# Residue replacements in a minibinder against MsrB

The target was peptide methionine sulfoxide reductase MsrB.

Target sequence: MSRDEPRFDPERDEEWRSRLTPLQYHVTREGGTERPGTGSLNMEDRDGDYFCICCGNLLFTSQMKYDSGCGWPAFHTEHPEAGIRRLEDTSHGMVRVEVRCKDCDAHLGHVFDDGPLSLGGERYCINSASLDFVPEASQ

Starting binder: SLLTEEDMREAVRVLGKGMVKAARKVEAGEDVERNERLAKHYAKGFRRQLKKTREPRKFLRMLVEKLEKEVPGFDWEKVLSQ

All structures and outcomes described here were computed, and none was confirmed by experiment.

## D7→E and G18→Q

Under D7→E and G18→Q, both in helix 1, predicted affinity fell sharply. Binder D7 had rested against target S118, G18 had no consistent partner, and the mutant could not be placed reliably. A glutamine may not fit where glycine sat, but the replacements were not tested separately.

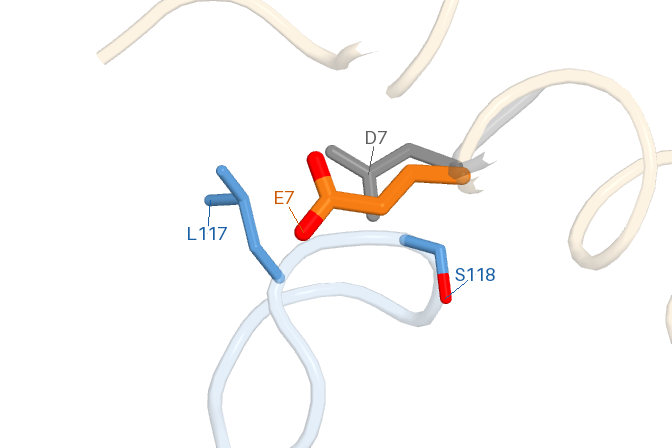
D7→E overlaid on the parent's pose, with the old side chain gray, the new one orange, and target L117 and S118 blue. Dashes in these pictures mark polar contacts in a single prediction; the discussion ignores those that don't recur across predictions.

## R34→A and H41→R

Applied to the parent sequence, R34→A and H41→R in helix 2 strongly disfavored predicted binding. Binder R34 had touched target L58 and paired with E81, while binder H41 had hydrogen-bonded to target T77 and the E78 backbone and leaned on P80. No convincing complex emerged. Alanine cannot form a salt bridge, and arginine probably could not reproduce the compact imidazole's geometry.

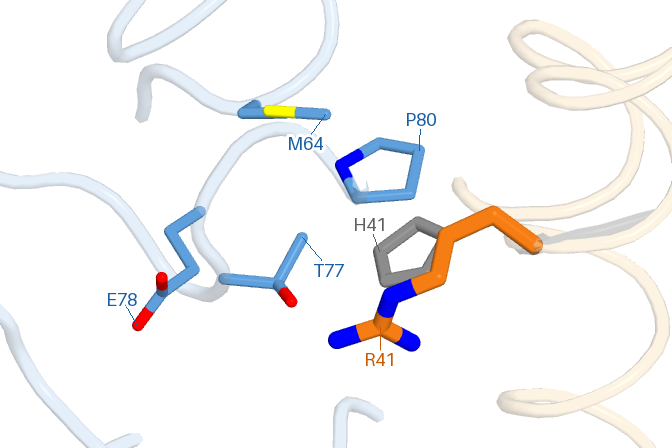
H41→R overlaid on the parent's pose, beside target T77, E78 and P80.

## D7→Q and L15→Y

For the D7→Q, L15→Y mutant, computed binding strength grew greatly, and it became the parent sequence. In helix 1, Q7 still met target S118. Y15 kept the leucine's contact with target L119, added a hydrogen bond to its backbone and reached H76. Binder R34 and L38 also gained packing against target E81 and H79, respectively. Tyrosine's combination of ring and hydroxyl plausibly helped, though Q7 may share the credit.

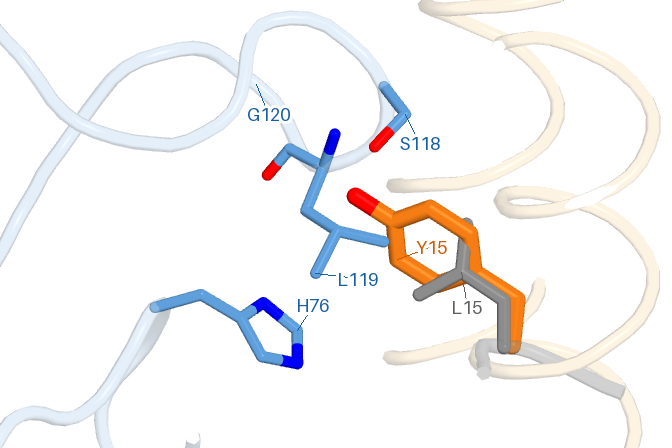
L15→Y with target H76, S118, L119 and G120.

## E10→M and R37→Q

Our calculations indicated that E10→M with R37→Q strongly disfavored complex formation. In helix 1, position 10 exchanged target S118 for P116 and L119. In helix 2, Q37 merely grazed target P80, whereas arginine had formed a salt bridge with E81. The new hydrophobic contacts apparently did not compensate for that loss and the accompanying rearrangements.

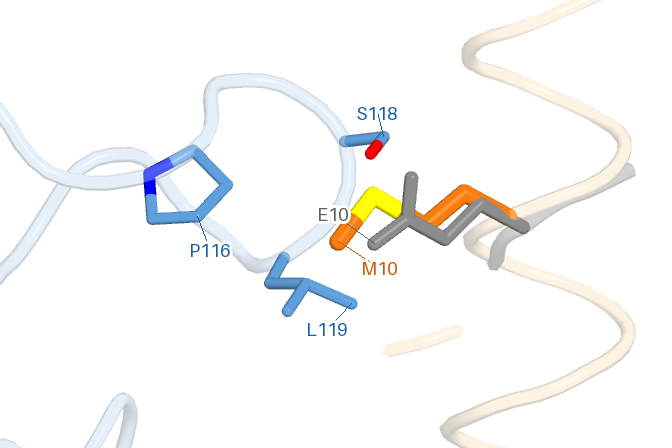
E10→M with target P116, S118 and L119.

## Y42→F and F59→Y

The Y42→F, F59→Y mutant was expected to bind more strongly than the parent sequence, and both replacements were carried forward. In helix 2, F42 gave up tyrosine's hydrogen bond to target T61 but stayed against M64, a good partner for a nonpolar ring. Binder V14 took over from Y15 in touching target H76. Position 59, in helix 3, had no persistent target contact before or after, so the contacts did not fully explain the gain.

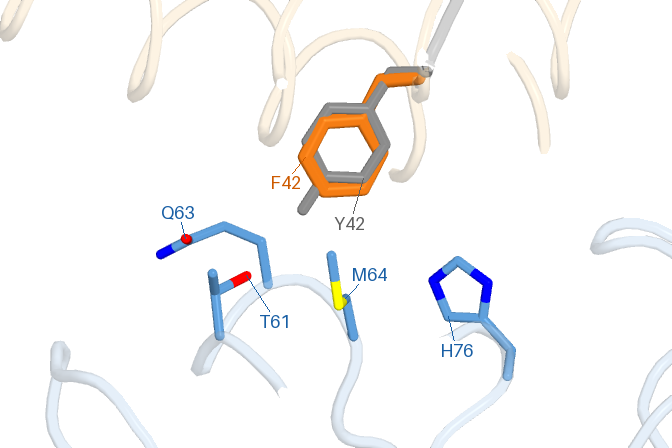
Y42→F with target T61, Q63, M64 and H76.

## L3→R and H41→L

The predicted effect of L3→R with H41→L was highly unfavorable for binding. The mutant had no dependable docked arrangement. L3, in the binder's N-terminal loop, had lain against target L117, a hydrophobic neighbor poorly suited to arginine. Leucine at 41 could not supply histidine's hydrogen bonds to target T77 and E78. Either change could have been responsible.

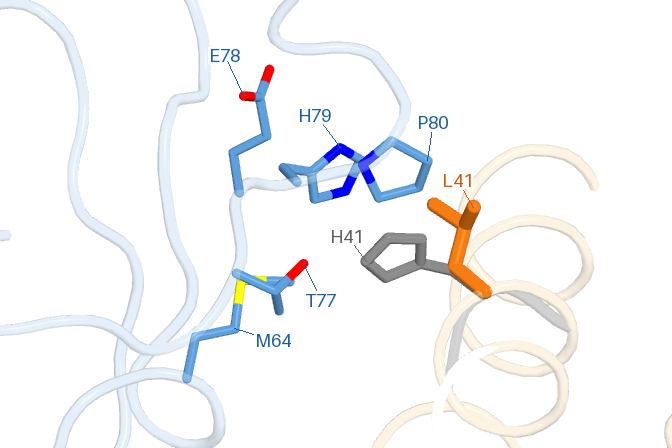
H41→L overlaid on the parent's pose, near target T77, E78 and P80.

## Q49→A and K52→R

Under Q49→A and K52→R in helix 2, modelled affinity held steady, and the parent sequence was kept. Alanine retained only a trace of glutamine's contact with target S118, while R52 brushed target L117 where lysine had made no regular contact. The Q49 side chain seemed to contribute little, unless R52 masked its loss.

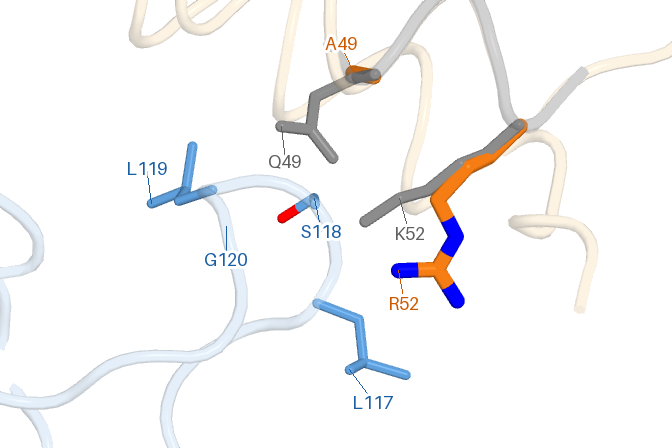
Q49→A and K52→R beside target L117 through G120.

## L3→R and F42→R

Applied to the parent sequence, L3→R and F42→R heavily disfavored modelled binding. Binder L3 and F42 had made nonpolar contacts with target L117 and M64, respectively, and with arginines there the binder's placement became uncertain. The cost of burying charge against such side chains was a likely cause.

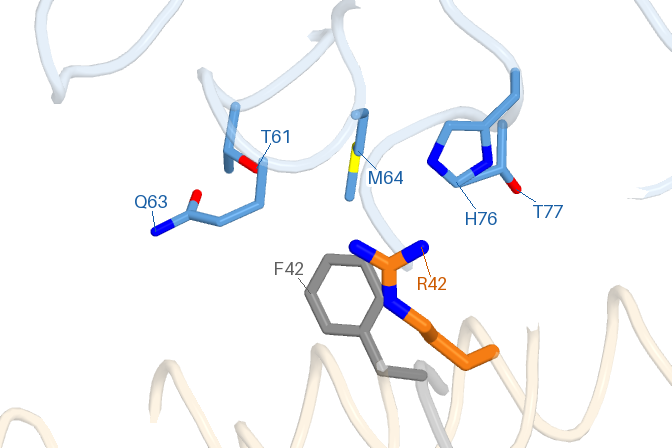
F42→R with target T61, Q63, M64 and H76.

## L38→T and Q49→A

For the L38→T, Q49→A mutant, predicted binding strength shrank. In helix 2, T38 hydrogen-bonded to target H79 but lost leucine's packing against P80, and A49 again only skimmed target S118. Since Q49→A had been tolerated alongside K52→R, the smaller, more polar residue at 38 was the likelier cause.

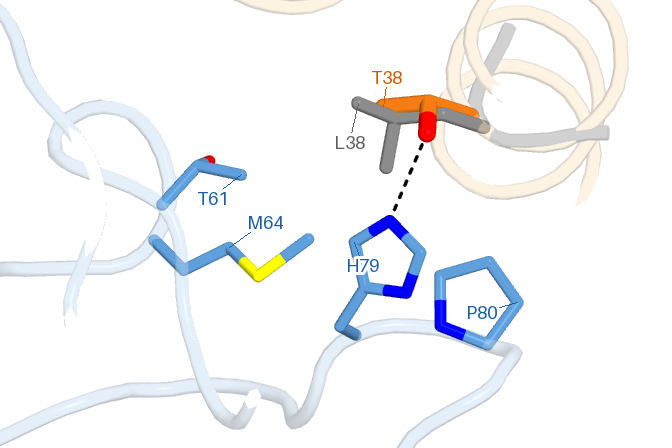
L38→T with target M64, H79 and P80.

## A11→N and H41→N

Our calculations indicated that A11→N with H41→N greatly hindered complex formation. No well-defined binding mode remained. A11, in helix 1, had lightly touched target S118 and L119, where a larger residue might crowd the loop. Asparagine at 41 could in principle hydrogen-bond, but lacked histidine's reach and the ring that had met target P80.

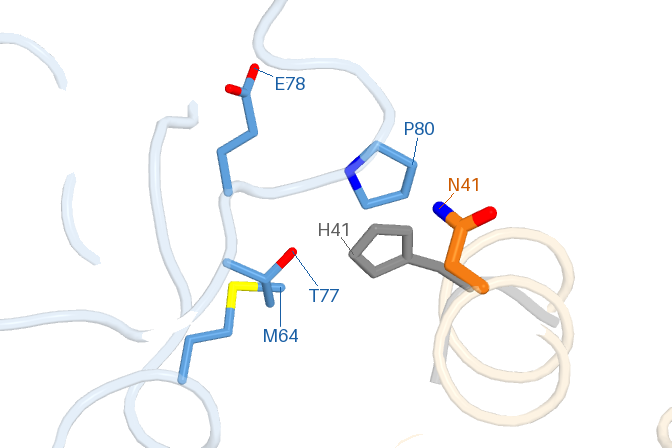
H41→N overlaid on the parent's pose, with target T77, E78 and P80.

## N35→S and Q49→R

The N35→S, Q49→R mutant was expected to bind more weakly than the parent sequence. In helix 2, neither residue at 35 engaged the target consistently, while R49 kept the contact with target S118 and added a hydrogen bond to the L117 backbone. These contacts left the decline unexplained.

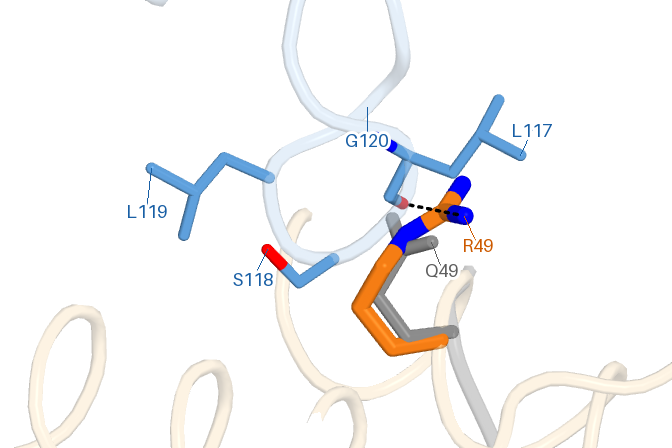
Q49→R beside target L117 through G120.

## Q7→E and G45→L

The computed effect of Q7→E with G45→L was neutral for binding, and neither was retained. E7 met target S118 as glutamine had. L45, in helix 2, made a new contact with target T77, while binder V14 lost target H76. Glutamate's acceptance here pointed toward G18→Q as the trouble in the first mutant, although the backgrounds differed.

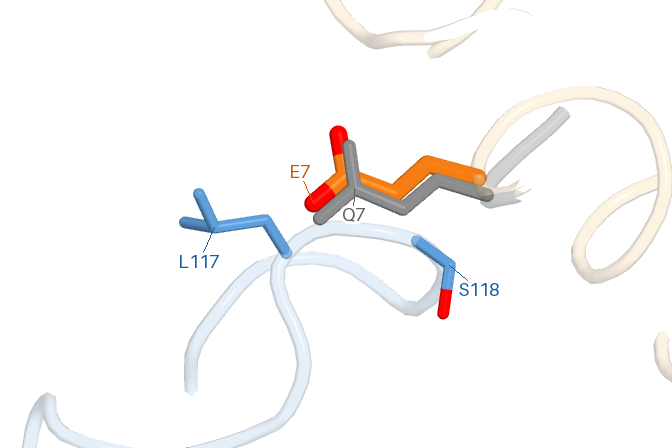
Q7→E with target L117 and S118.

## K21→N and R34→I

Under K21→N and R34→I, predicted affinity dropped steeply. K21, in helix 1, had formed salt bridges with target D47 and E136 and touched Q63, while binder R34 had lain along target L58, H79 and E81. The mutant found no trustworthy orientation, perhaps because shorter, neutral side chains served these acidic patches poorly.

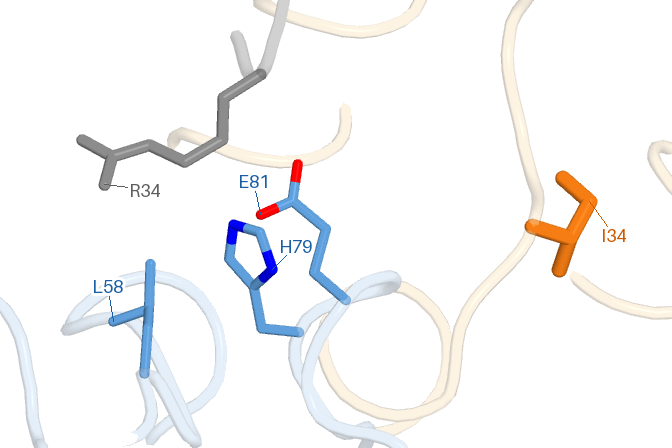
R34→I overlaid on the parent's pose, with target L58, H79 and E81.

## Y15→Q and R34→Y

Applied to the parent sequence, Y15→Q and R34→Y strongly disfavored computed binding. The complex could no longer be modelled with confidence. Glutamine removed the phenol that had both touched and hydrogen-bonded to target L119, and tyrosine put a rigid, uncharged ring in arginine's place near target E81. Both changes may have mattered.

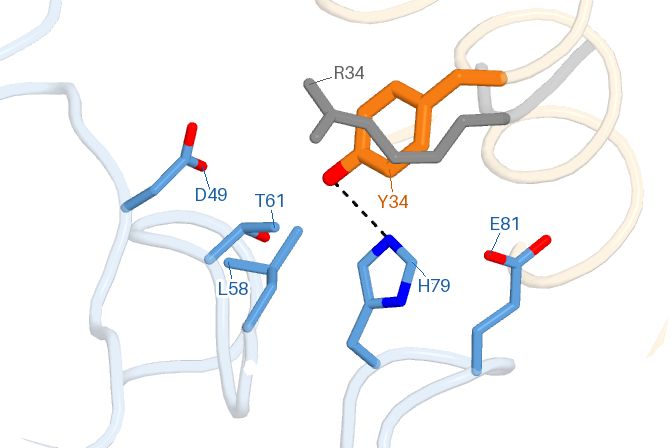
R34→Y with target L58, H79 and E81.

## H41→F and Y59→F

For the H41→F, Y59→F mutant, modelled binding strength shrank drastically. F41 sat against target M64, T77 and P80 but lacked the hydrogen bonds to T77 and the E78 backbone. Binder position 59 still had no lasting target contact. Its reversion could have contributed, but the simplest reading was that a ring alone could not substitute for histidine.

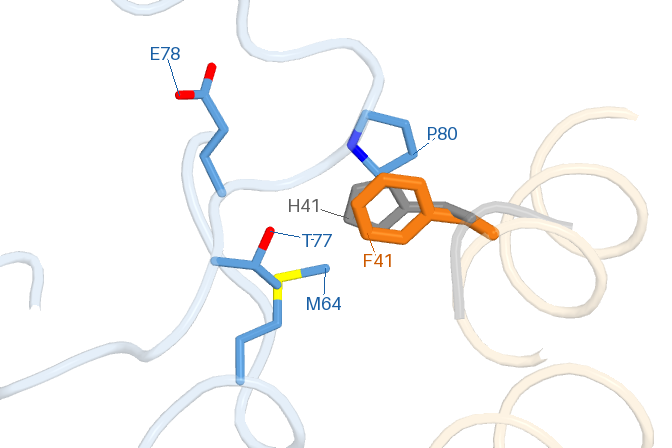
H41→F with target M64, T77, E78 and P80.

## L3→A and K21→S

Our calculations indicated that L3→A with K21→S disfavored complex formation. A3 no longer held target L117, and S21 kept target Q63 but lost the salt bridges to D47 and E136. New hydrogen bonds from binder Q49 to the target backbone at L117 and S118 apparently did not make up for the missing bulk and charge.

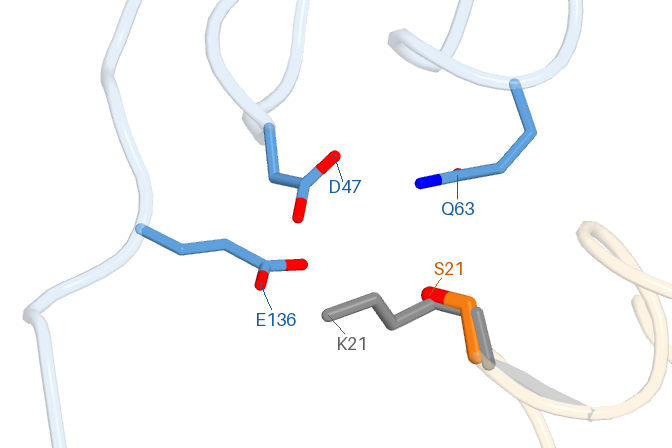
K21→S with target D47, Q63 and E136.

## The design with D7→Q, L15→Y, Y42→F and F59→Y

The best design carried these four replacements and was predicted to bind far more strongly than the starting binder, with a confidently modelled interface.

Final sequence: SLLTEEQMREAVRVYGKGMVKAARKVEAGEDVERNERLAKHFAKGFRRQLKKTREPRKYLRMLVEKLEKEVPGFDWEKVLSQ

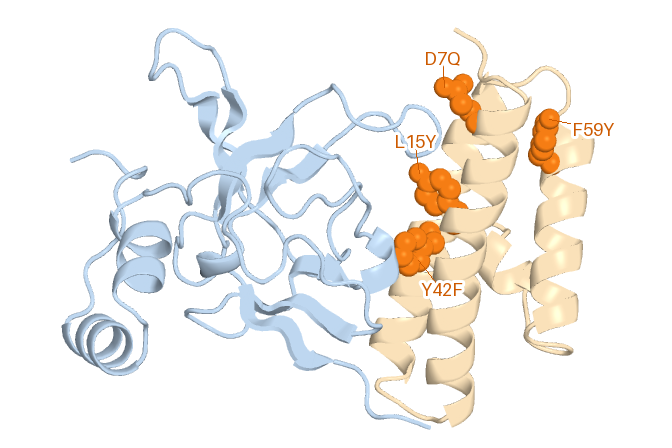
The final complex, with the target pale blue, the binder pale orange, and side chains differing from the start as orange spheres.

Because every mutant carried two replacements, preferences at single positions remained inferences. Along the target's L117–L119 loop, the predictions favored hydrophobic binder residues at 3 and 14 and a tyrosine at 15 able to reach the backbone. They favored long, basic side chains opposite the target's acids: K21 at D47 and E136, and R34 and R37 near E81. Binder K25 also paired with target E136 but, like V14, was never varied. In helix 2, they favored nonpolar L38 and F42 against target P80 and M64, and a hydrogen-bonding histidine at 41 against target T77 and E78.

Binder positions 7, 45, 49 and 52 tolerated some change. The predictions argued against arginine at 3 or 42, a small polar residue at 38, removal of the interface's positive charges, and possibly added bulk at 18. Above all they favored keeping H41, since every mutant that replaced it was predicted to bind far more weakly.